DUF559 domain-containing protein, from Mycobacteriaceae, presents a site of mixed chemistry. Small alanines, prolines and larger nonpolar side chains lie on its helices among arginines, lysines and acidic residues, with polar loops alongside. A binder has to cover the nonpolar surface without leaving charged groups buried and unpaired. All structures and binding outcomes here come from computational prediction, and none is measured.

Target sequence: MHGARWIDPSRPAEIIDTNRRPAPGVHVWEERIEPDEITVVEQMRITTPARTALDLARRHPRAIAVAAIDALVQATELKMADVEVLTDRYRSRHGVRAARAVLELVDGGAQSPKETWLRLLLIDAGFPRPQTQIAIRNEWGWAEAYLDMGWEDIKVAVEYDGDHHRSLRTQYAKDIGRLEILERYGWIVVRVIAEHHPSDIIRRVRDARDRRL

Starting binder sequence: EEDEILAALFQRVKESMEEEYEKLKENGDSDEDDKEIFKILFDLIEDAMKKDFELLEEAMEEEEE

A model of the two together, with the target as the first chain:
């Protein structure tokens, strides 16, 4: 059940099982491919990342689709405007309206699937869409740190914090330096781990934002 | 030959996702399940590209008639 945790360790296996069968109706129009949905690589024709993104959005549950497409954007520098061309072309076909909603959630700034899913949790809770990869810049314009996501105008960020460490000393040194940067530039940062409950994450983010409104 | 070009595109996506995973490990930000999650997402991307490529081949065969 999704209600116990915002990240379920068994979810990847469940998604594989439920998504091995295409949705009914999708097969009919999938059999059509237009010339501009193909690119030429080394004298061979392959589908474009834009067509792949549309097909991922149509074929898979929302959370997985957004995470896969976020990764595809990073790997291929896919422009979402190119995907919009395809959604407009096929706008009256089955599943395209739902796929468009999924594609609007894509953000190539996510550095992991957990960041993608945390972003979706915040959007679904009704917060304004957070900006990803927020740079904290010094007076010279150099980035001193990047925040996973947040709202720069009120200096509230939300970060996913993994549990696995390379070494305790290295992690400790990074934590100290980061806290000093955050304090210097006036950021409130809500740190999230996989074990946190969605309602507690949402409450903590709301409280942080309320302090800055 | 077509398989080789498709494999090169998959390799580019695979390398990008592996680099992201390795960055999480190096920064101490990875969870135990992250490697499997990246693998699943890559497999979904690969499967989508293969299905689209099959559609292209079928369309080209129909044109050659």
């Amino acid at each position: 059940m999704h209600g116990a945790r915002w990240i379920d360790p068994s979810r990847p296996a469940e998604i594989i099982d439920t998504n091995r069968r295409p949705a009914p109706g999708v097969h009919v129009w999938e059999e059509r491919i237009e010339p501009d949905e193909i690119t030429v690589v080394e004298q061979m024709r392959i589908t474009t990342p834009a067509r792949t993104a549309l097909d991922l959005a149509r074929r898979h549950p929302r959370a997985i689709a957004v995470a896969a497409i976020d990764a595809l954007v990073q790997a291929t520098e896919l422009k979402m405007a190119d995907v919009e061309v395809l959604t407009d072309r096929y706008r009256s076909r089955h599943g395209v309206r739902a796929a468009r909603a999924v594609l609007e959630l894509v953000d190539g700034g996510a550095q992991s699937p957990k960041e993608t899913w945390l972003r979706l949790l915040l959007i679904d809770a009704g917060f304004p869409r957070p900006q990803t990869q927020i740079a904290i810049r010094n007076e010279w314009g150099w980035a001193e740190a990047y925040l996973d996501m947040g709202w720069e105008d009120i200096k509230v960020a939300v970060e996913y914090d993994g549990d696995h460490h390379r070494s305790l000393r290295t992690q400790y040194a990074k934590d100290i330096g980061r806290l000093e940067i955050l304090e210097r530039y006036g950021w409130i940062v809500v740190r999230v781990i996989a074990e946190h409950h969605p309602s507690d994450i949402i409450r903590r983010v709301r409280d942080a934002r309320d302090r800055r409104l | 030959e077509e398989d080789e070009i498709l494999a090169a595109l998959f390799q580019r996506v695979k390398e990008s996702m592996e680099e992201e995973y390795e960055k999480l490990k190096e920064n101490g930000d990875s969870d135990e399940d992250d490697k499997e999650i990246f693998k699943i997402l890559f497999d979904l991307i690969e499967d989508a590209m293969k299905k689209d490529f099959e559609l292209l081949e079928e369309a080209m065969e129909e044109e050659e008639e």

The starting design is a 65-residue minibinder with two helices joined by an acidic loop. Each variant is built on and compared with the incumbent, the best design up to that point.

## Ile37Arg and Ile45Thr

The variant with Ile37Arg and Ile45Thr scores far below the starting design and yields no reliable model of the complex. In the second helix, binder Ile37 lies against target Pro113 and Trp117, and binder Ile45 against target Ala68 and Leu72. Placing a charge and a hydroxyl on these nonpolar patches probably costs hydrophobic burial, although either edit could dominate.

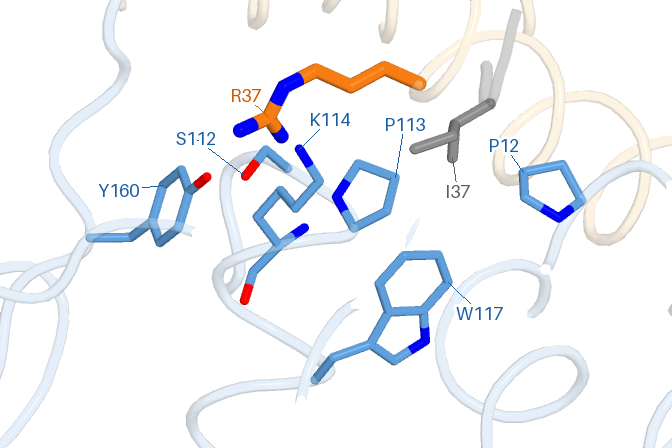
Ile37Arg, laid onto the earlier pose near target Pro113 and Trp117, with the old side chain gray, the new one orange and target residues blue. These views use one predicted model apiece and draw its polar contacts as dashes; some don't hold up in repeat predictions, and the text doesn't count them.

## Glu1Phe and Asp29Ile

Glu1Phe with Asp29Ile has a strongly negative predicted effect, leaving the binder's placement uncertain. Binder Glu1 has no persistent contact, whereas loop residue Asp29 forms a backbone hydrogen bond with target Gly162. Isoleucine would remove a like charge near target Asp161, but its branched side chain may disfavor the loop's shape.

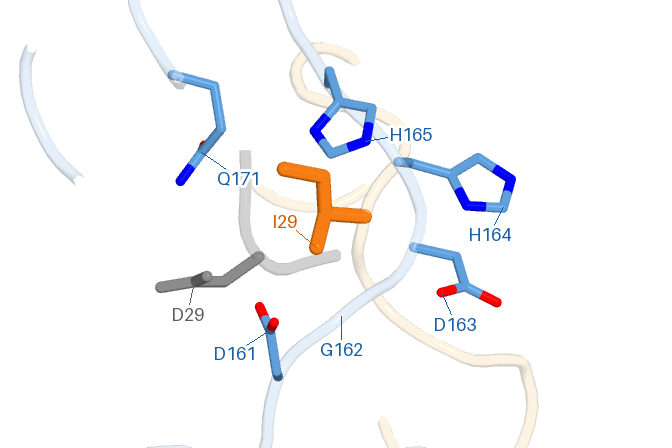
Asp29Ile, laid onto the earlier pose beside target Asp161 and Gly162.

## Asp3Glu

Asp3Glu gives a better predicted binder and becomes the incumbent. Neither side chain at this first-helix position holds a contact with the target. Elsewhere, binder Asp52 gains hydrogen bonding to target Thr52, and binder Leu56 meets target Met44. Glutamate favors helices more than aspartate does, which may help indirectly.

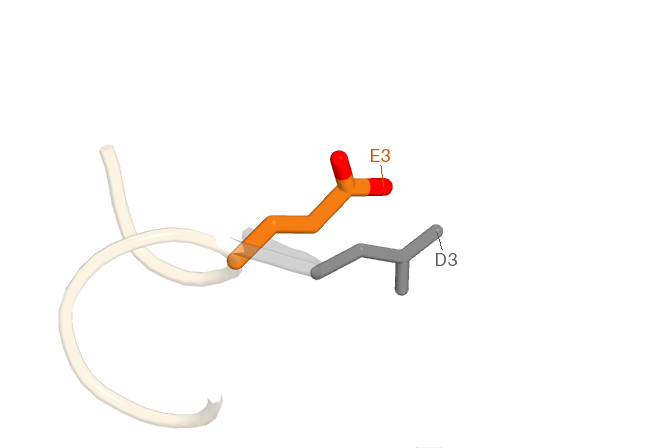
Asp3Glu, with the old binder laid onto the new pose and no target residue close enough to draw.

## Ile5Ala and Asp31Asn

Combining Ile5Ala and Asp31Asn produces a much poorer predicted binder, which sits differently on the target. Alanine loses the contacts of binder Ile5 with target Val41 and Arg45. In the loop, binder Asp31 forms a salt bridge with target Lys114 and a hydrogen bond with Tyr160, but neutral asparagine only grazes target His164. Binder Asp33 also loses its bridge to that lysine. Weakened anchoring in either place could explain the result.

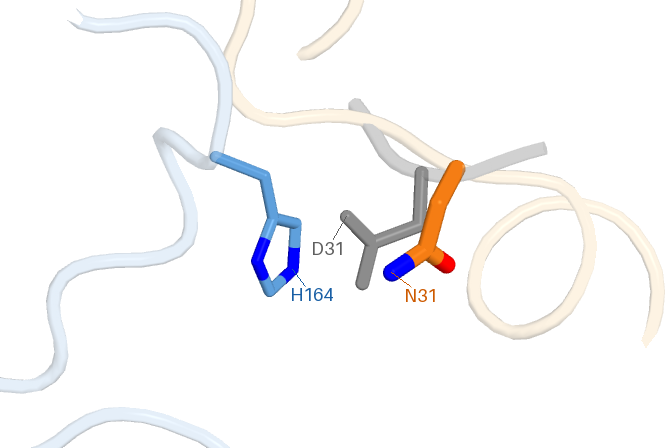
Asp31Asn near target His164, with the old binder laid onto the new pose.

## Ile37Phe

With Ile37Phe alone, the variant scores far below the incumbent. The ring keeps target Pro113 but trades Trp117 for Ile64, the binder moves, and its Asp31 separates from target Tyr160. In this background, the larger side chain appears to be accommodated at the loop's expense.

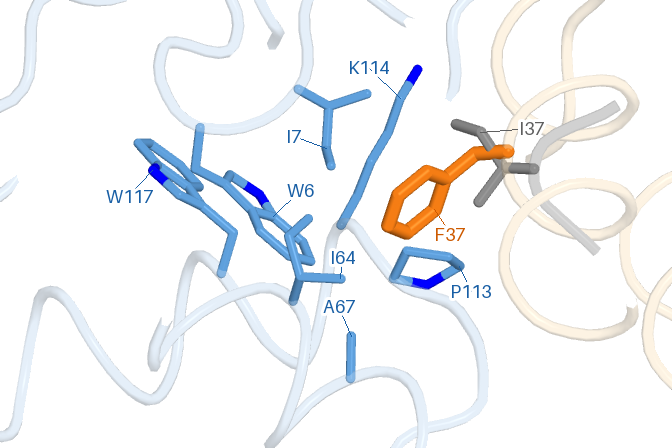
Ile37Phe among target Ile64, Pro113 and Trp117.

## Leu6Phe and Glu20Asn

The predicted effect of Leu6Phe with Glu20Asn is positive, and both first-helix edits are carried forward. Binder position 6 has no lasting target contact before or after. Binder Glu20 simply rests against target Gln74, while Asn20 hydrogen-bonds to it and also reaches target Gln111. An amide suits these neutral polar neighbors, though its contribution is not isolated. The gain comes despite lost contacts with target Ser112 and Leu72.

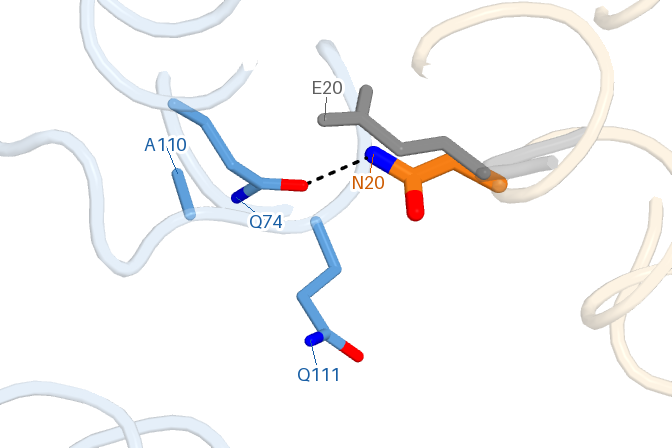
Glu20Asn beside target Gln74 and Gln111.

## Arg12Lys and Ala48Gln

Arg12Lys together with Ala48Gln scores above the incumbent and replaces it. In the first helix, binder Arg12 lies against target Thr76, whereas lysine only brushes Ala75. In the second, binder Ala48 reaches just target Leu56, but glutamine extends across Thr52, Asp55 and Leu56 and hydrogen-bonds to Arg59. Filling this partly polar space is the likelier source of the gain, although the edits are tested only together.

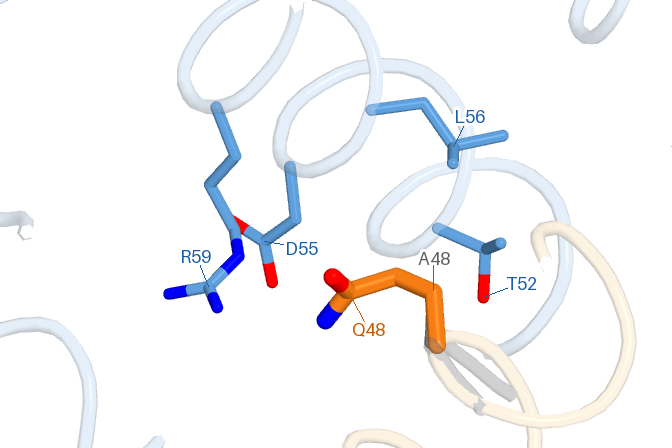
Ala48Gln among target Thr52, Asp55, Leu56 and Arg59.

## Leu55Ile

Leu55Ile leaves predicted binding essentially unchanged and is not retained. Late in the second helix, binder Leu55 touches target Glu31 and Ile33, while isoleucine keeps only Glu31. Binder Asp52 gains a salt bridge with target Arg51, which may offset the lost contact.

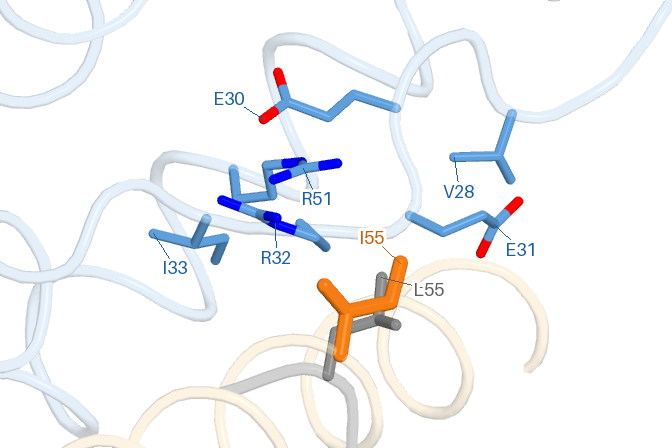
Leu55Ile near target Glu31, Ile33 and Arg51.

## Asp33Glu and Leu44Ile

The pair Asp33Glu and Leu44Ile makes a poorer predicted binder. Binder Glu33 preserves the aspartate's contact with target Pro12 and its salt bridge with Lys114. Binder Ile44 keeps target His60 but loses Leu56, and binder Asp31 gives up its hydrogen bond to the backbone of target Asp163. Both second-helix edits conserve chemistry, so altered shape is the probable cost.

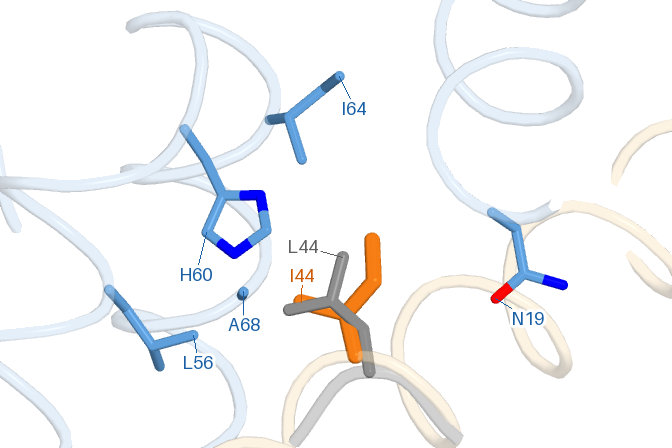
Leu44Ile near target Leu56 and His60.

## Gly28Ser

For Gly28Ser, the predicted effect is large and negative. The binder's loop glycine only skims the target around Gly162 and His164. Serine lies more firmly against target Gly162 and Asp163, but the hydrogen bonds from binder Asp29 to target Gly162 and from binder Asp31 to target Tyr160 disappear. Glycine probably permits a backbone shape or close approach on which these bonds depend.

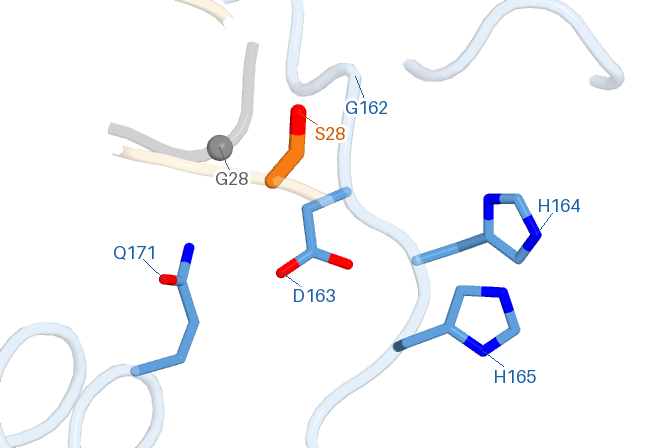
Gly28Ser beside target Gly162, Asp163 and His164.

## Ile37Phe on the current incumbent

Ile37Phe, now made on the updated sequence, scores about level with the incumbent and is not adopted. Binder Ile37 touches target Ile15, Pro113 and Trp117, while the ring meets Ile7, Pro12, Lys114 and Trp117. Unlike in the earlier test, Trp117 stays engaged and the binder stays in place. Tolerance of phenylalanine therefore seems to depend on the rest of the binder.

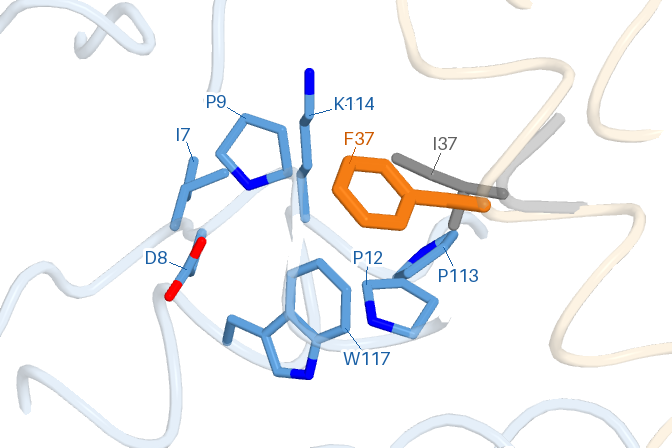
Ile37Phe among target Ile7, Pro12, Lys114 and Trp117.

## Ser16Ile and Leu41Phe

Ser16Ile with Leu41Phe scores below the incumbent. In the first helix, binder Ile16 adds target Gln74 to the serine's contact with Ala75. In the second, binder Phe41 keeps the leucine's partners, target Ala67 and Pro113, and adds Ile64, Ala68 and Trp117. Binder Ile37 loses that tryptophan, however, so the ring may be displacing an existing contact.

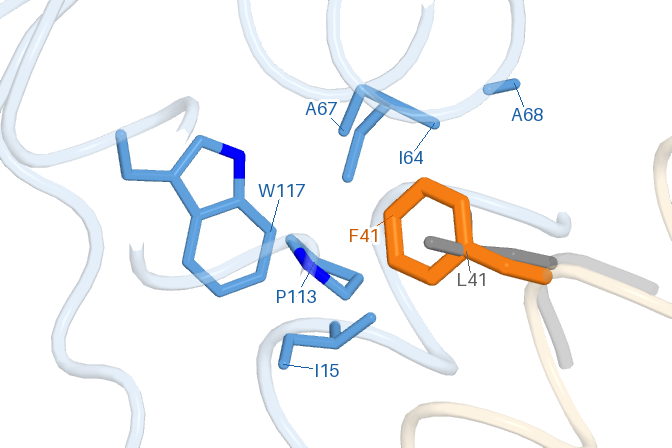
Leu41Phe among target Ile64, Ala67, Ala68, Pro113 and Trp117.

## Ile45Trp

Ile45Trp is a far poorer predicted binder, for which no dependable binding arrangement emerges. Binder Ile45 sits against target Ala68, where an indole ring is probably too large to fit between the helices. Together with the earlier threonine-containing variant, this suggests a need for moderate nonpolar bulk.

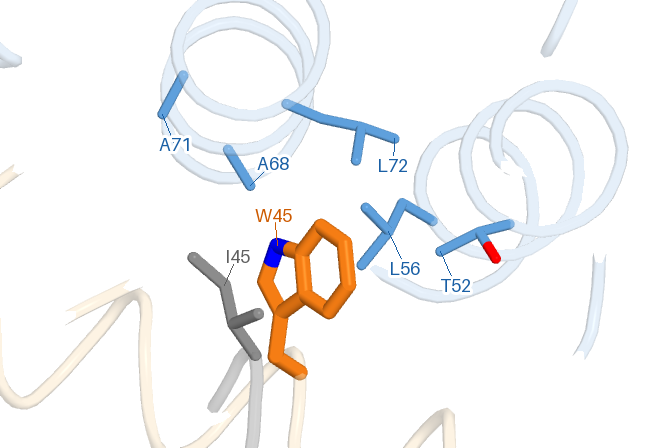
Ile45Trp near target Leu56, Ala68 and Leu72.

## Glu58Lys

The predicted effect of Glu58Lys is negligible, and the incumbent stands. Neither residue at this second-helix position engages the target consistently, which probably explains why reversing the charge matters so little.

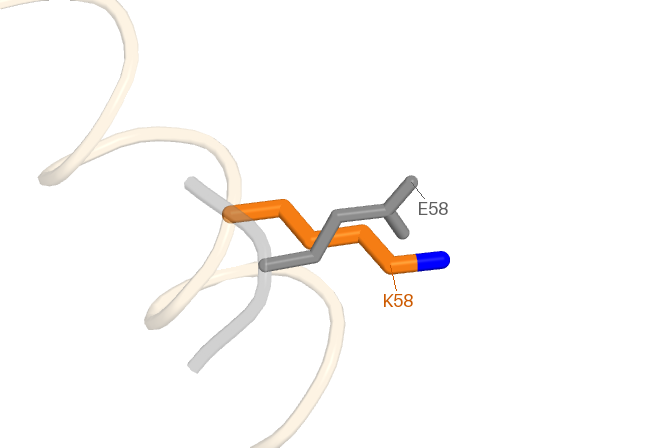
Glu58Lys, with no target residue close enough to draw.

## Met17Gly and Asp34Asn

A variant carrying Met17Gly and Asp34Asn scores far below the incumbent, and its complex cannot be modelled with confidence. Binder Met17 covers target Ala71, and binder Asp34 forms a salt bridge with target Lys114. Glycine removes the nonpolar side chain and may loosen the first helix, while asparagine removes the charge. Either loss could be responsible.

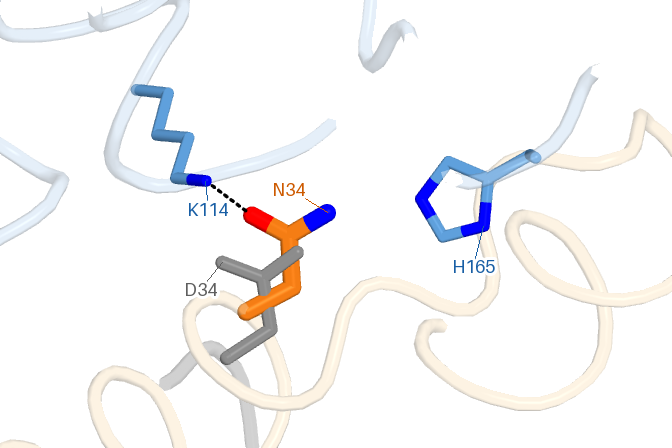
Asp34Asn near target Lys114 and His165.

## Lys23Arg

Lys23Arg is neither a better nor a poorer predicted binder, and the lysine stays. Binder Lys23, in the first helix, has no regular target partner, and arginine makes only glancing contact with target Gln111. A new salt bridge between binder Glu36 and target Arg20 brings no evident benefit.

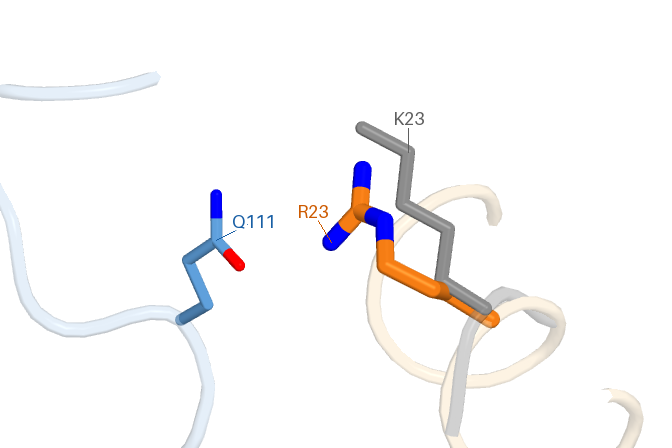
Lys23Arg near target Gln111.

## Phe38Ile and Leu41Phe

Phe38Ile with Leu41Phe has a negative predicted effect. In the second helix, isoleucine loses the contacts of binder Phe38 with target Ser112 and Pro113. Binder Phe41 again spreads onto target Trp117 as binder Ile37 leaves it, and binder Met17 also loses target Ala71. Both variants containing Phe41 fare worse, which suggests crowding, but neither isolates that edit.

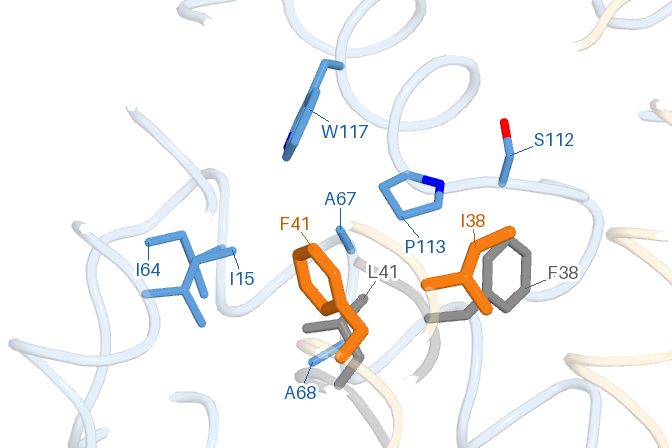
Leu41Phe and Phe38Ile near target Ala67, Ser112, Pro113 and Trp117.

## Lys12Ile and Ala59Val

Lys12Ile plus Ala59Val yields a much poorer predicted binder in an altered position. Binder residue 12 only brushes target Ala75 in either form. Late in the second helix, binder Ala59 touches target Ile38, a contact that valine loses, and binder Ile5 and Leu9 part from target Met44 and Thr48. Valine's branching may disturb the fit of the helices, but the contacts do not settle which edit matters.

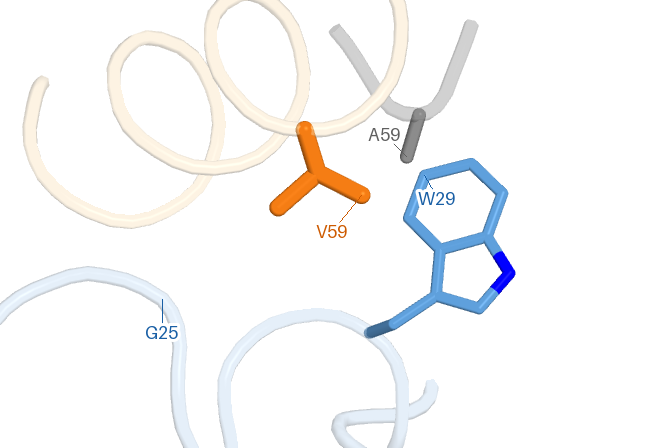
Ala59Val near target Gly25 and Trp29, with the old binder laid onto the new pose.

## The final design and what the site favors

The best design overall is the incumbent established by Arg12Lys and Ala48Gln, which also carries Asp3Glu, Leu6Phe and Glu20Asn. It is a far better predicted binder than the starting design, and its interface is modelled with confidence.

Final binder sequence: EEEEIFAALFQKVKESMEENYEKLKENGDSDEDDKEIFKILFDLIEDQMKKDFELLEEAMEEEEE

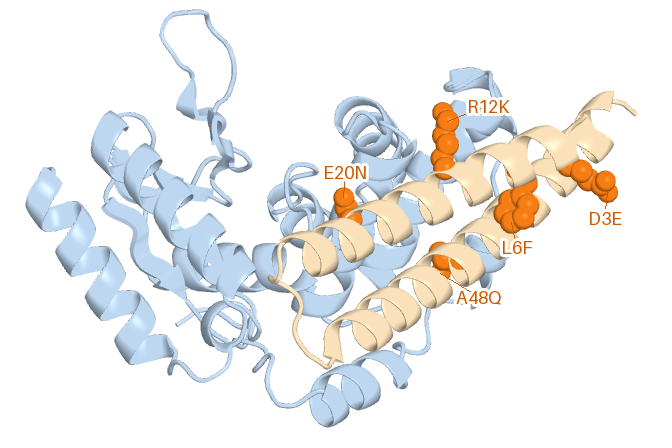
The final complex, with the target pale blue, the binder pale orange and side chains that differ from the start as orange spheres.

The predictions favor a nonpolar face of well-matched size. Binder Ile37, Phe38 and Leu41 gather around target Pro113, while binder Leu44, Ile45 and Met17 cover target Leu56, Ala68 and Ala71, respectively. Binder Ile5, Leu56 and a small Ala59 extend this face toward target Met44 and Ile38. Variants with polar residues at binder positions 37 and 45, or with aromatic rings at 41 or 45, fare worse even when contacts are added. Phenylalanine at 37 is at best neutral.

Around the loop, the predictions favor acidic side chains at binder positions 31, 33 and 34 facing target Lys114, together with Gly28 and Asp29, which appear to support hydrogen bonding to target Tyr160 and Gly162. On the polar parts of the site they favor amides, with binder Asn20 meeting target Gln74 and binder Gln48 meeting target Arg59. Several of these preferences rest on paired edits and remain inferences. On this evidence, the changes to avoid are neutralizing the acids around target Lys114, replacing the loop glycine, and adding charge or excess bulk to the nonpolar face.